# Fitting a nanobody to a charged and hydrophobic helical surface

A surface that mixes charged and oily side chains poses a double problem: a binder must cover the hydrophobic groups while giving any buried charge a partner. The helical site considered here, on the S-adenosylmethionine decarboxylase proenzyme from Planctomycetota, placed lysine and glutamate beside isoleucine and tyrosine. All structures and binding effects were computed, not measured, and may be mistaken.

Target sequence: MALLGKHIILEMKGCCRDIINNVSSVKNILEKATEISNATLVDVICHHFSPYGITGVAILAESHISIHTWPEHEYAAVDIFLCGSTMNPHNAASYISQAFHAKETFTMELRRGDFLLHEAENSLPSIYP

Starting nanobody: EVQLVESGGRLVRTGGSLRLSCAASGDTSNVILMGWFRQAPGKEREVVAEIGVRRGTTWHADFVKGRFTISRDNAKNTVYLQMNSLKPEDTAVYYCAALGIGSDGRPTYHWGQGTQVTVSS

Predicted starting complex, target first:
């Protein structure tokens, strides 16, 4: 049985300050990342914190993409959680990094749904890979 | 490989209008977005507008909203950028771009050679 989803944690350093502090840019990038990952967009909610920083969430039929930006550090943190075998969260991560002009990136992948895979065995799921 | 050929860049006066076009040819089956980027001297290349191939959703940068409109002719694999109310700040080389997913699964931009737009005072 395949895992229910993949959760990518994306760290971006050296981002373009003006882009990661612009609500319209962040919203557009999340929408395009959804298209590129082959997911279905439900809604995008973004909030700009004065004077710097944006929290954004793309609500997807299949899960979510979220971002929090720190323009003062040229840094952004992204969560990409996608369920389904036809979706590619790495495509979204790569696109987002390009769109924000990140100079350095770091990613981790977490498996989701491991708990459900172990219920038929009457055991607690491993929290480790 | 996808190939992109731009046309339409020229000198125009402030307040003028211009239409850029870009024809895509070659293997376009994996192209997901097409669009326009620009690069002014001494500046980094920046997105101007993009359009989704599948659904035709458009995205425009804030600095061009209300002035520029991207569109696509699906039958000819051609995208257009209608540029109105041009300002000297719009002076740049305009690049057609196509975002495609390669066989390795990674999104990659393909670029045209660029067309110069110059807006005089």
């Amino acid at each position: 049985m395949a895992l229910l989803g993949k959760h990518i944690i994306l760290e971006m350093k050296g981002c373009c300050r003006d882009i990661i502090n612009n609500v319209s840019s962040v919203k557009n990038i999340l929408e395009k990342a959804t298209e590129i990952s082959n997911a279905t967009l439900v809604d995008v909610i973004c909030h700009h914190f004065s004077p710097y920083g944006i929290t954004g969430v793309a609500i997807l039929a299949e899960s979510h993409i979220s971002i929090h930006t720190w323009p003062e550090h040229e840094y952004a943190a992204v969560d990409i959680f996608l369920c389904g075998s036809t979706m590619n969260p790495h495509n979204a991560a790569s696109y987002i990094s390009q769109a924000f002009h990140a100079k350095e990136t770091f990613t981790m992948e977490l498996r989701r749904g491991d708990f459900l895979l172990h219920e038929a065995e009457n055991s607690l799921p491993s929290i480790y890979p | 490989e996808v190939q992109l050929v731009e046309s339409g860049g020229r000198l125009v006066r402030t307040g003028g209008s211009l239409r850029l076009s870009c024809a895509a040819s070659g293997d376009t089956s994996n192209v997901i977005l097409m669009g326009w980027f620009r690069q002014a001297p001494g500046k980094e290349r920046e997105v101007v507008a993009e359009i989704g191939v599948r659904r035709g959703t458009t995205w425009h940068a804030d600095f061009v909203k209300g002035r520029f409109t991207i569109s696509r002719d699906n039958a000819k694999n051609t995208v257009y950028l209608q540029m109105n109310s041009l300002k000297p700040e719009d002076t740049a080389v305009y690049y057609c771009a196509a975002l495609g997913i390669g066989s390795d699964g990674r999104p990659t931009y393909h670029w045209g050679q660029g067309t110069q737009v110059t807006v005089s005072s």

Each variant was compared with its parent, the best design up to that point. All edits were in the nanobody, and numbering ran sequentially along each chain.

## p.Arg106Gly and p.Pro107Glu

In CDR3, Arg106 grazed target Asn91 and Ser94, while Pro107 rested against both and hydrogen-bonded through its backbone to target Gln98. The variant was predicted to bind far worse. No reliable pose emerged; added loop flexibility or a buried charge may have been responsible.

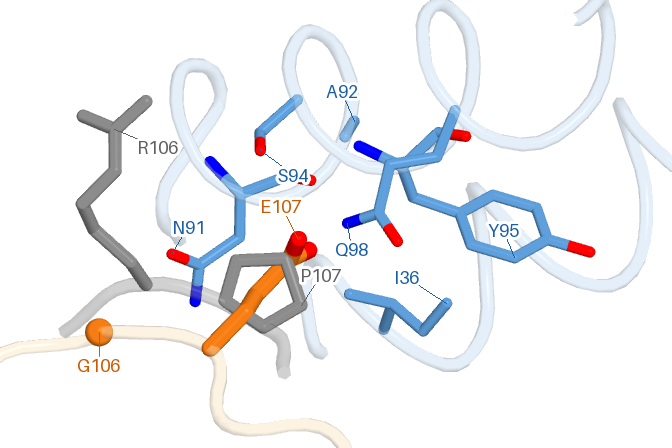
The p.Arg106Gly and p.Pro107Glu edits are overlaid on the parent's pose, with old side chains gray, new orange, and target residues including Asn91, Ser94 and Gln98 blue. These views use one predicted model apiece and draw its polar contacts as dashes; the text goes by what most predictions agree on, which may be fewer bonds.

## p.Arg55Gln and p.Pro107Ile

This pair replaced Pro107 and CDR2's Arg55, a salt-bridge partner of target Glu35. Predicted binding fell sharply. Gln55 hydrogen-bonded to target Glu35 and Ala39, and Ile107 met target Ser94 and Tyr95, but the nanobody shifted and its Trp59 left target Asn28. The new contacts perhaps came at the expense of overall fit.

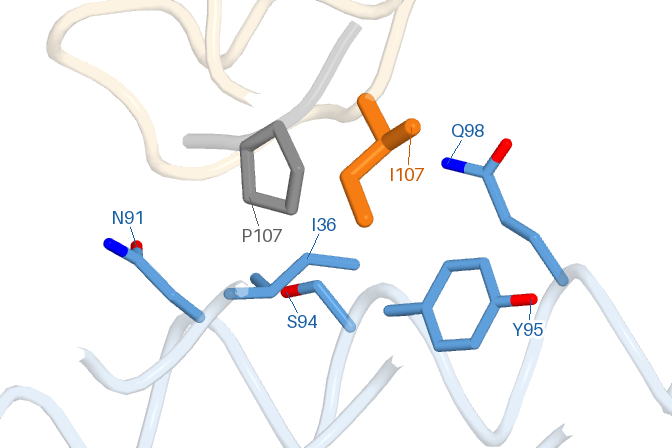
The p.Pro107Ile edit is shown with target Ser94, Tyr95 and Gln98.

## p.Ile32Glu and p.Pro107His

Ile32 in CDR1, which lay against target Glu35 and Ile36, was changed along with Pro107. Modelled binding was much worse, with no dependable pose. Repulsion between the new glutamate and target Glu35 was plausible, though histidine could also have contributed.

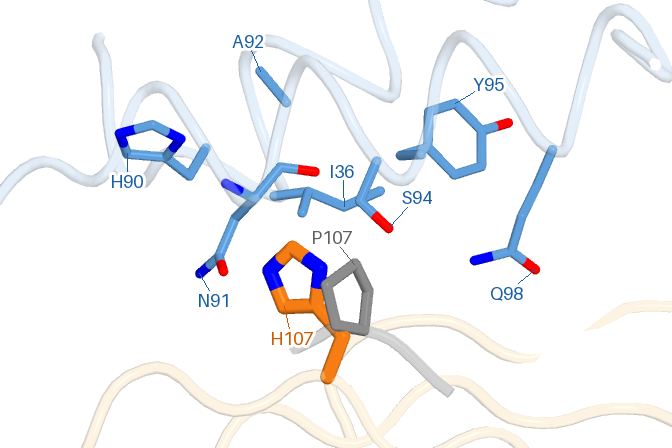
The p.Pro107His edit is overlaid on the parent's pose near target Asn91, Ser94 and Tyr95.

## p.Trp59Asn

Trp59 in CDR2 covered target Asn28, Glu31 and Lys32 and hydrogen-bonded to Glu31. With asparagine there, the nanobody was predicted to bind far worse. Its placement became uncertain, probably because a small amide could not replace the broad indole ring.

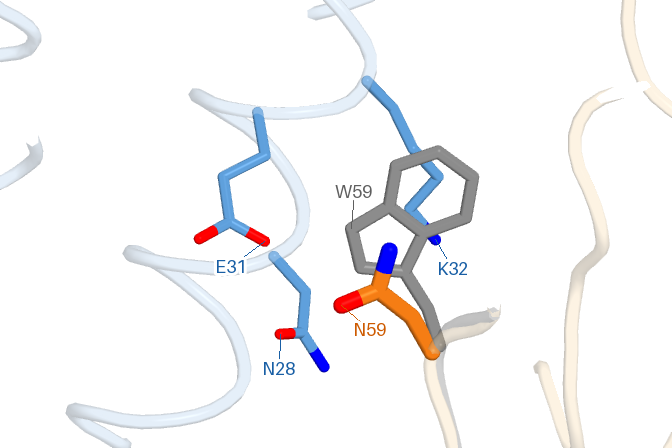
The p.Trp59Asn edit is overlaid on the parent's pose beside target Asn28, Glu31 and Lys32.

## p.Leu99Ile

Leu99 in CDR3 nestled against target Ile36 and Tyr95. Its isomer gave much worse predicted binding and no trustworthy pose. Both residues are hydrophobic, so branching next to the backbone was the likelier problem.

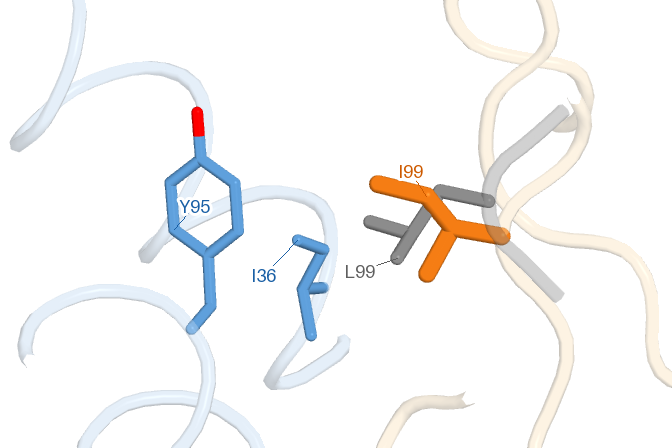
The p.Leu99Ile edit is shown with target Ile36 and Tyr95.

## p.Glu50Tyr and p.Arg106Gln

Glu50 in CDR2 formed a salt bridge with target Lys32, whereas Arg106 only brushed target Asn91 and Ser94. Replacing both made computed binding far worse and left the pose unresolved. The lost charge pair was the probable cause, although neither edit was tested alone.

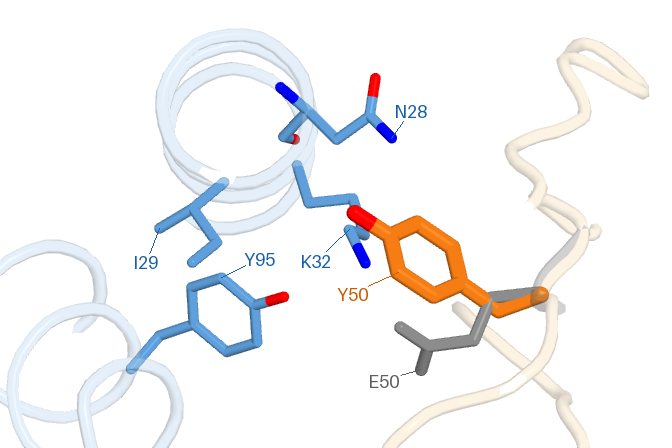
The p.Glu50Tyr edit is overlaid on the parent's pose near target Asn28 and Lys32.

## p.Pro107Gln

Here Pro107, lying against target Asn91 and Ser94, was changed by itself. The variant was predicted to bind much worse and could not be placed reliably. A long polar side chain may not have fitted so close to the helix.

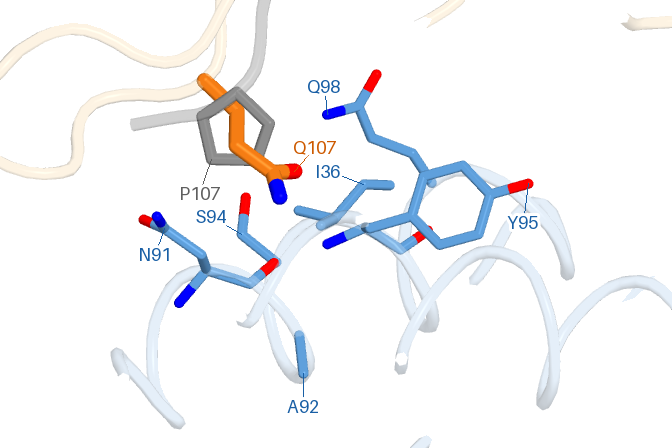
The p.Pro107Gln edit is overlaid on the parent's pose beside target Asn91, Ser94 and Gln98.

## p.Ile101Tyr

Ile101 in CDR3 made only glancing contact with target Asn91. Tyrosine brought a large drop in predicted binding, with no clear pose. That faint original contact did not explain the loss.

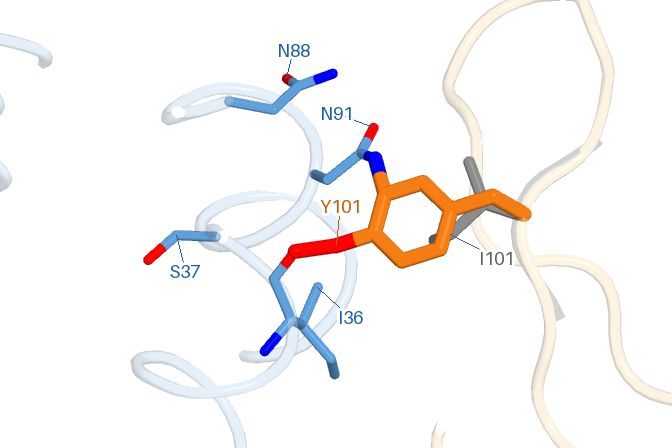
The p.Ile101Tyr edit is shown with target Ile36, Ser37, Asn88 and Asn91.

## p.Leu33Tyr and p.Pro107Val

Leu33 in CDR1 leaned on target Lys32, and Pro107 on target Asn91 and Ser94. This variant was predicted to bind worse. Tyr33 added a hydrogen bond to target Glu35, and Val107 touched target Tyr95. However, nanobody Trp59 traded target Glu31 for Ser24, and nanobody Arg54 lost its bond to target Asn38, possibly outweighing the gains.

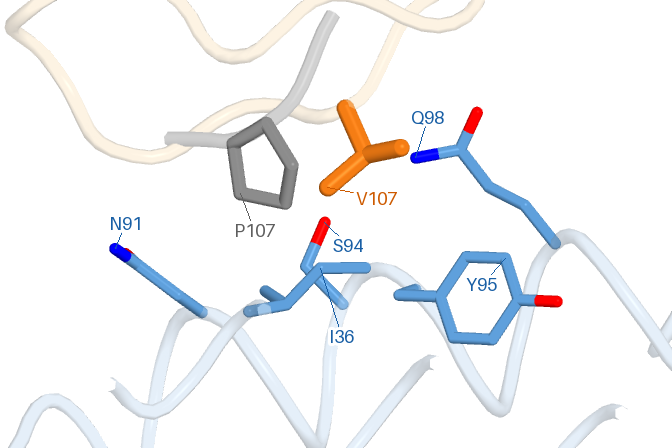
The p.Pro107Val edit is shown with target Ser94, Tyr95 and Gln98.

## p.Arg55Ser and p.Arg106Ser

Arg55 paired with target Glu35, while Arg106 skimmed target Asn91 and Ser94. The double serine variant was predicted to bind better and became the parent. Ser55 hydrogen-bonded to Glu35 through side chain and backbone, while Ser106 had no lasting contact. Shedding long, flexible side chains may have lowered the cost of binding, but neither edit could be credited alone.

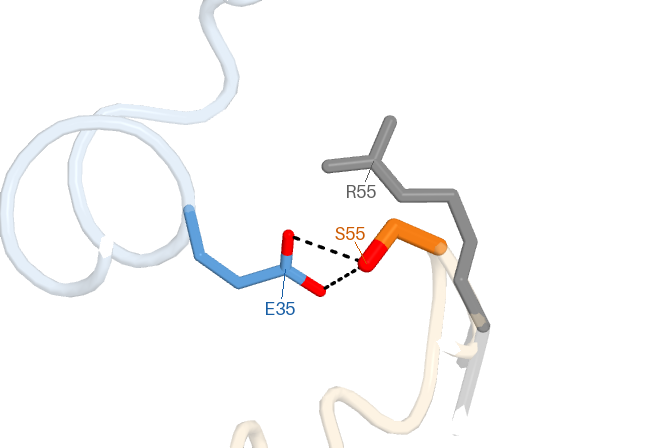
The p.Arg55Ser edit is shown with target Glu35.

## p.Ser55Phe and p.Pro107Ser

In this parent, Ser55 bonded to target Glu35, and Pro107 touched target Ser94, Tyr95 and Gln98. Changing both gave far worse modelled binding and no settled pose. Phenylalanine's bulk and missing hydroxyl offered one explanation, though Ser107 may have shared the blame.

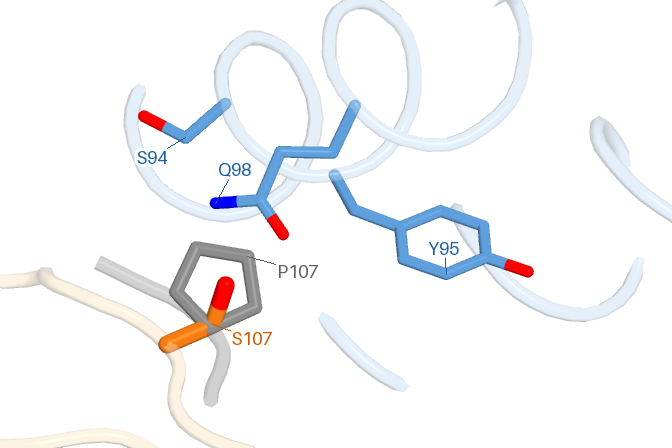
The p.Pro107Ser edit is overlaid on the parent's pose near target Ser94, Tyr95 and Gln98.

## p.Pro107Ala

Alanine replaced the same proline, whose backbone bonded to target Gln98. Predicted binding improved, and the edit was carried forward. Ala107 made backbone hydrogen bonds to both target Ser94 and Gln98, while nanobody Leu33 and Asp62 reached target Ile36 and Ser24, respectively. Alanine frees the backbone NH without adding bulk, which may have allowed closer seating.

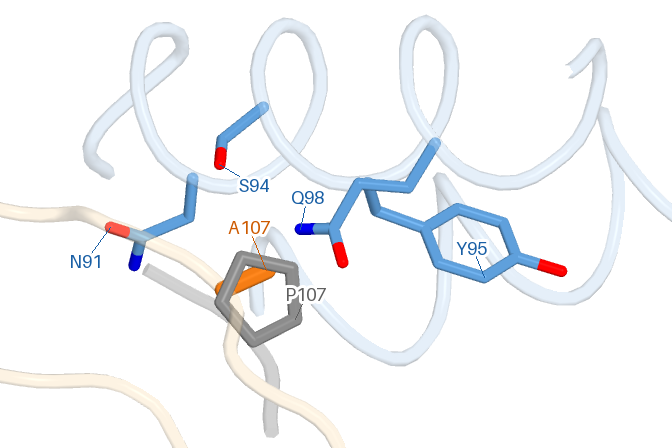
The p.Pro107Ala edit is shown with target Asn91, Ser94, Tyr95 and Gln98.

## p.Ser55Tyr and p.Ile101Leu

Ser55 hydrogen-bonded to target Glu35, and Ile101 now sat against target Asn91. The variant was predicted to bind far worse, and its pose was indeterminate. Crowding at position 55 or altered branching at 101 could have accounted for this.

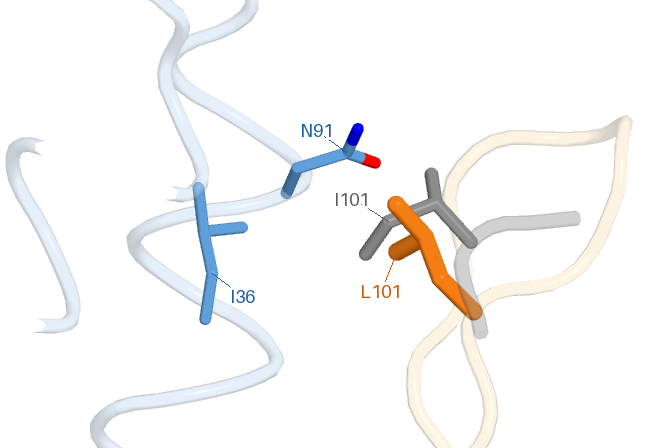
The p.Ile101Leu edit is shown with target Ile36 and Asn91.

## p.Leu99Phe and p.Thr108Gln

In CDR3, Leu99 contacted target Ile36 and Tyr95, while Thr108 scarcely reached target Gln98. This variant was predicted to bind better and became the parent. Both new residues kept those contacts. Nanobody Leu33 gained target Tyr95, nanobody Tyr109 gained a backbone bond to Gln98, and Ala107's packing moved from target Ser94 and Tyr95 to Asn91. The aromatic ring may have filled the hydrophobic patch more fully, though its effect was not isolated.

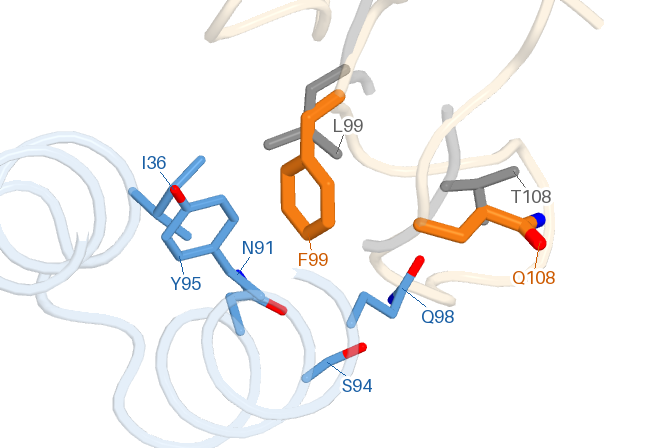
The p.Leu99Phe and p.Thr108Gln edits are shown with target Ile36, Tyr95 and Gln98.

## p.Leu33Arg and p.Glu50Tyr

Leu33 now touched target Lys32, Ile36 and Tyr95, and Glu50 paired with that lysine. Computed binding dropped steeply, with no credible pose. Removing the lysine's partner while adding a positive charge nearby was probably unfavorable.

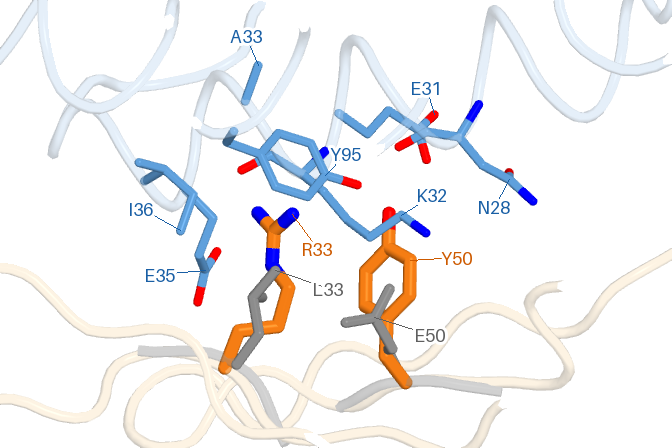
The p.Leu33Arg and p.Glu50Tyr edits are overlaid on the parent's pose near target Lys32, Ile36 and Tyr95.

## The resulting design and the site's preferences

The best design carried p.Arg55Ser, p.Leu99Phe, p.Arg106Ser, p.Pro107Ala and p.Thr108Gln, and was predicted to bind far better than the start.

Final nanobody: EVQLVESGGRLVRTGGSLRLSCAASGDTSNVILMGWFRQAPGKEREVVAEIGVRSGTTWHADFVKGRFTISRDNAKNTVYLQMNSLKPEDTAVYYCAAFGIGSDGSAQYHWGQGTQVTVSS

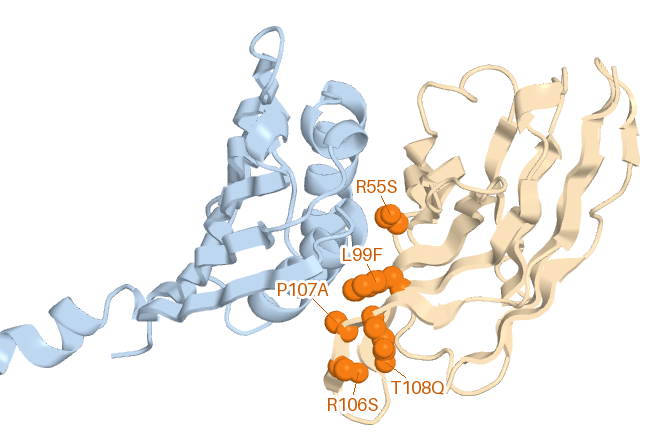
The final complex is shown with the target pale blue, the nanobody pale orange, and side chains differing from the start as orange spheres.

The predictions favored hydrophobic cover for target Ile36 and Tyr95, shared among nanobody Ile32, Leu33 and Phe99. Beside that patch, they favored a broad aromatic at nanobody position 59, an acid at 50 facing target Lys32, and a small hydrogen-bond donor at 55 facing target Glu35. In CDR3, they favored keeping Ile101 and placing alanine at 107, with backbone groups bonding to target Ser94 and Gln98.

Single edits argued against Asn59, Ile99, Tyr101 and Gln107 in the nanobody. Paired edits cautioned, less conclusively, against charges at 32 or 33, aromatics at 50 or 55, and bulky or branched residues at 107.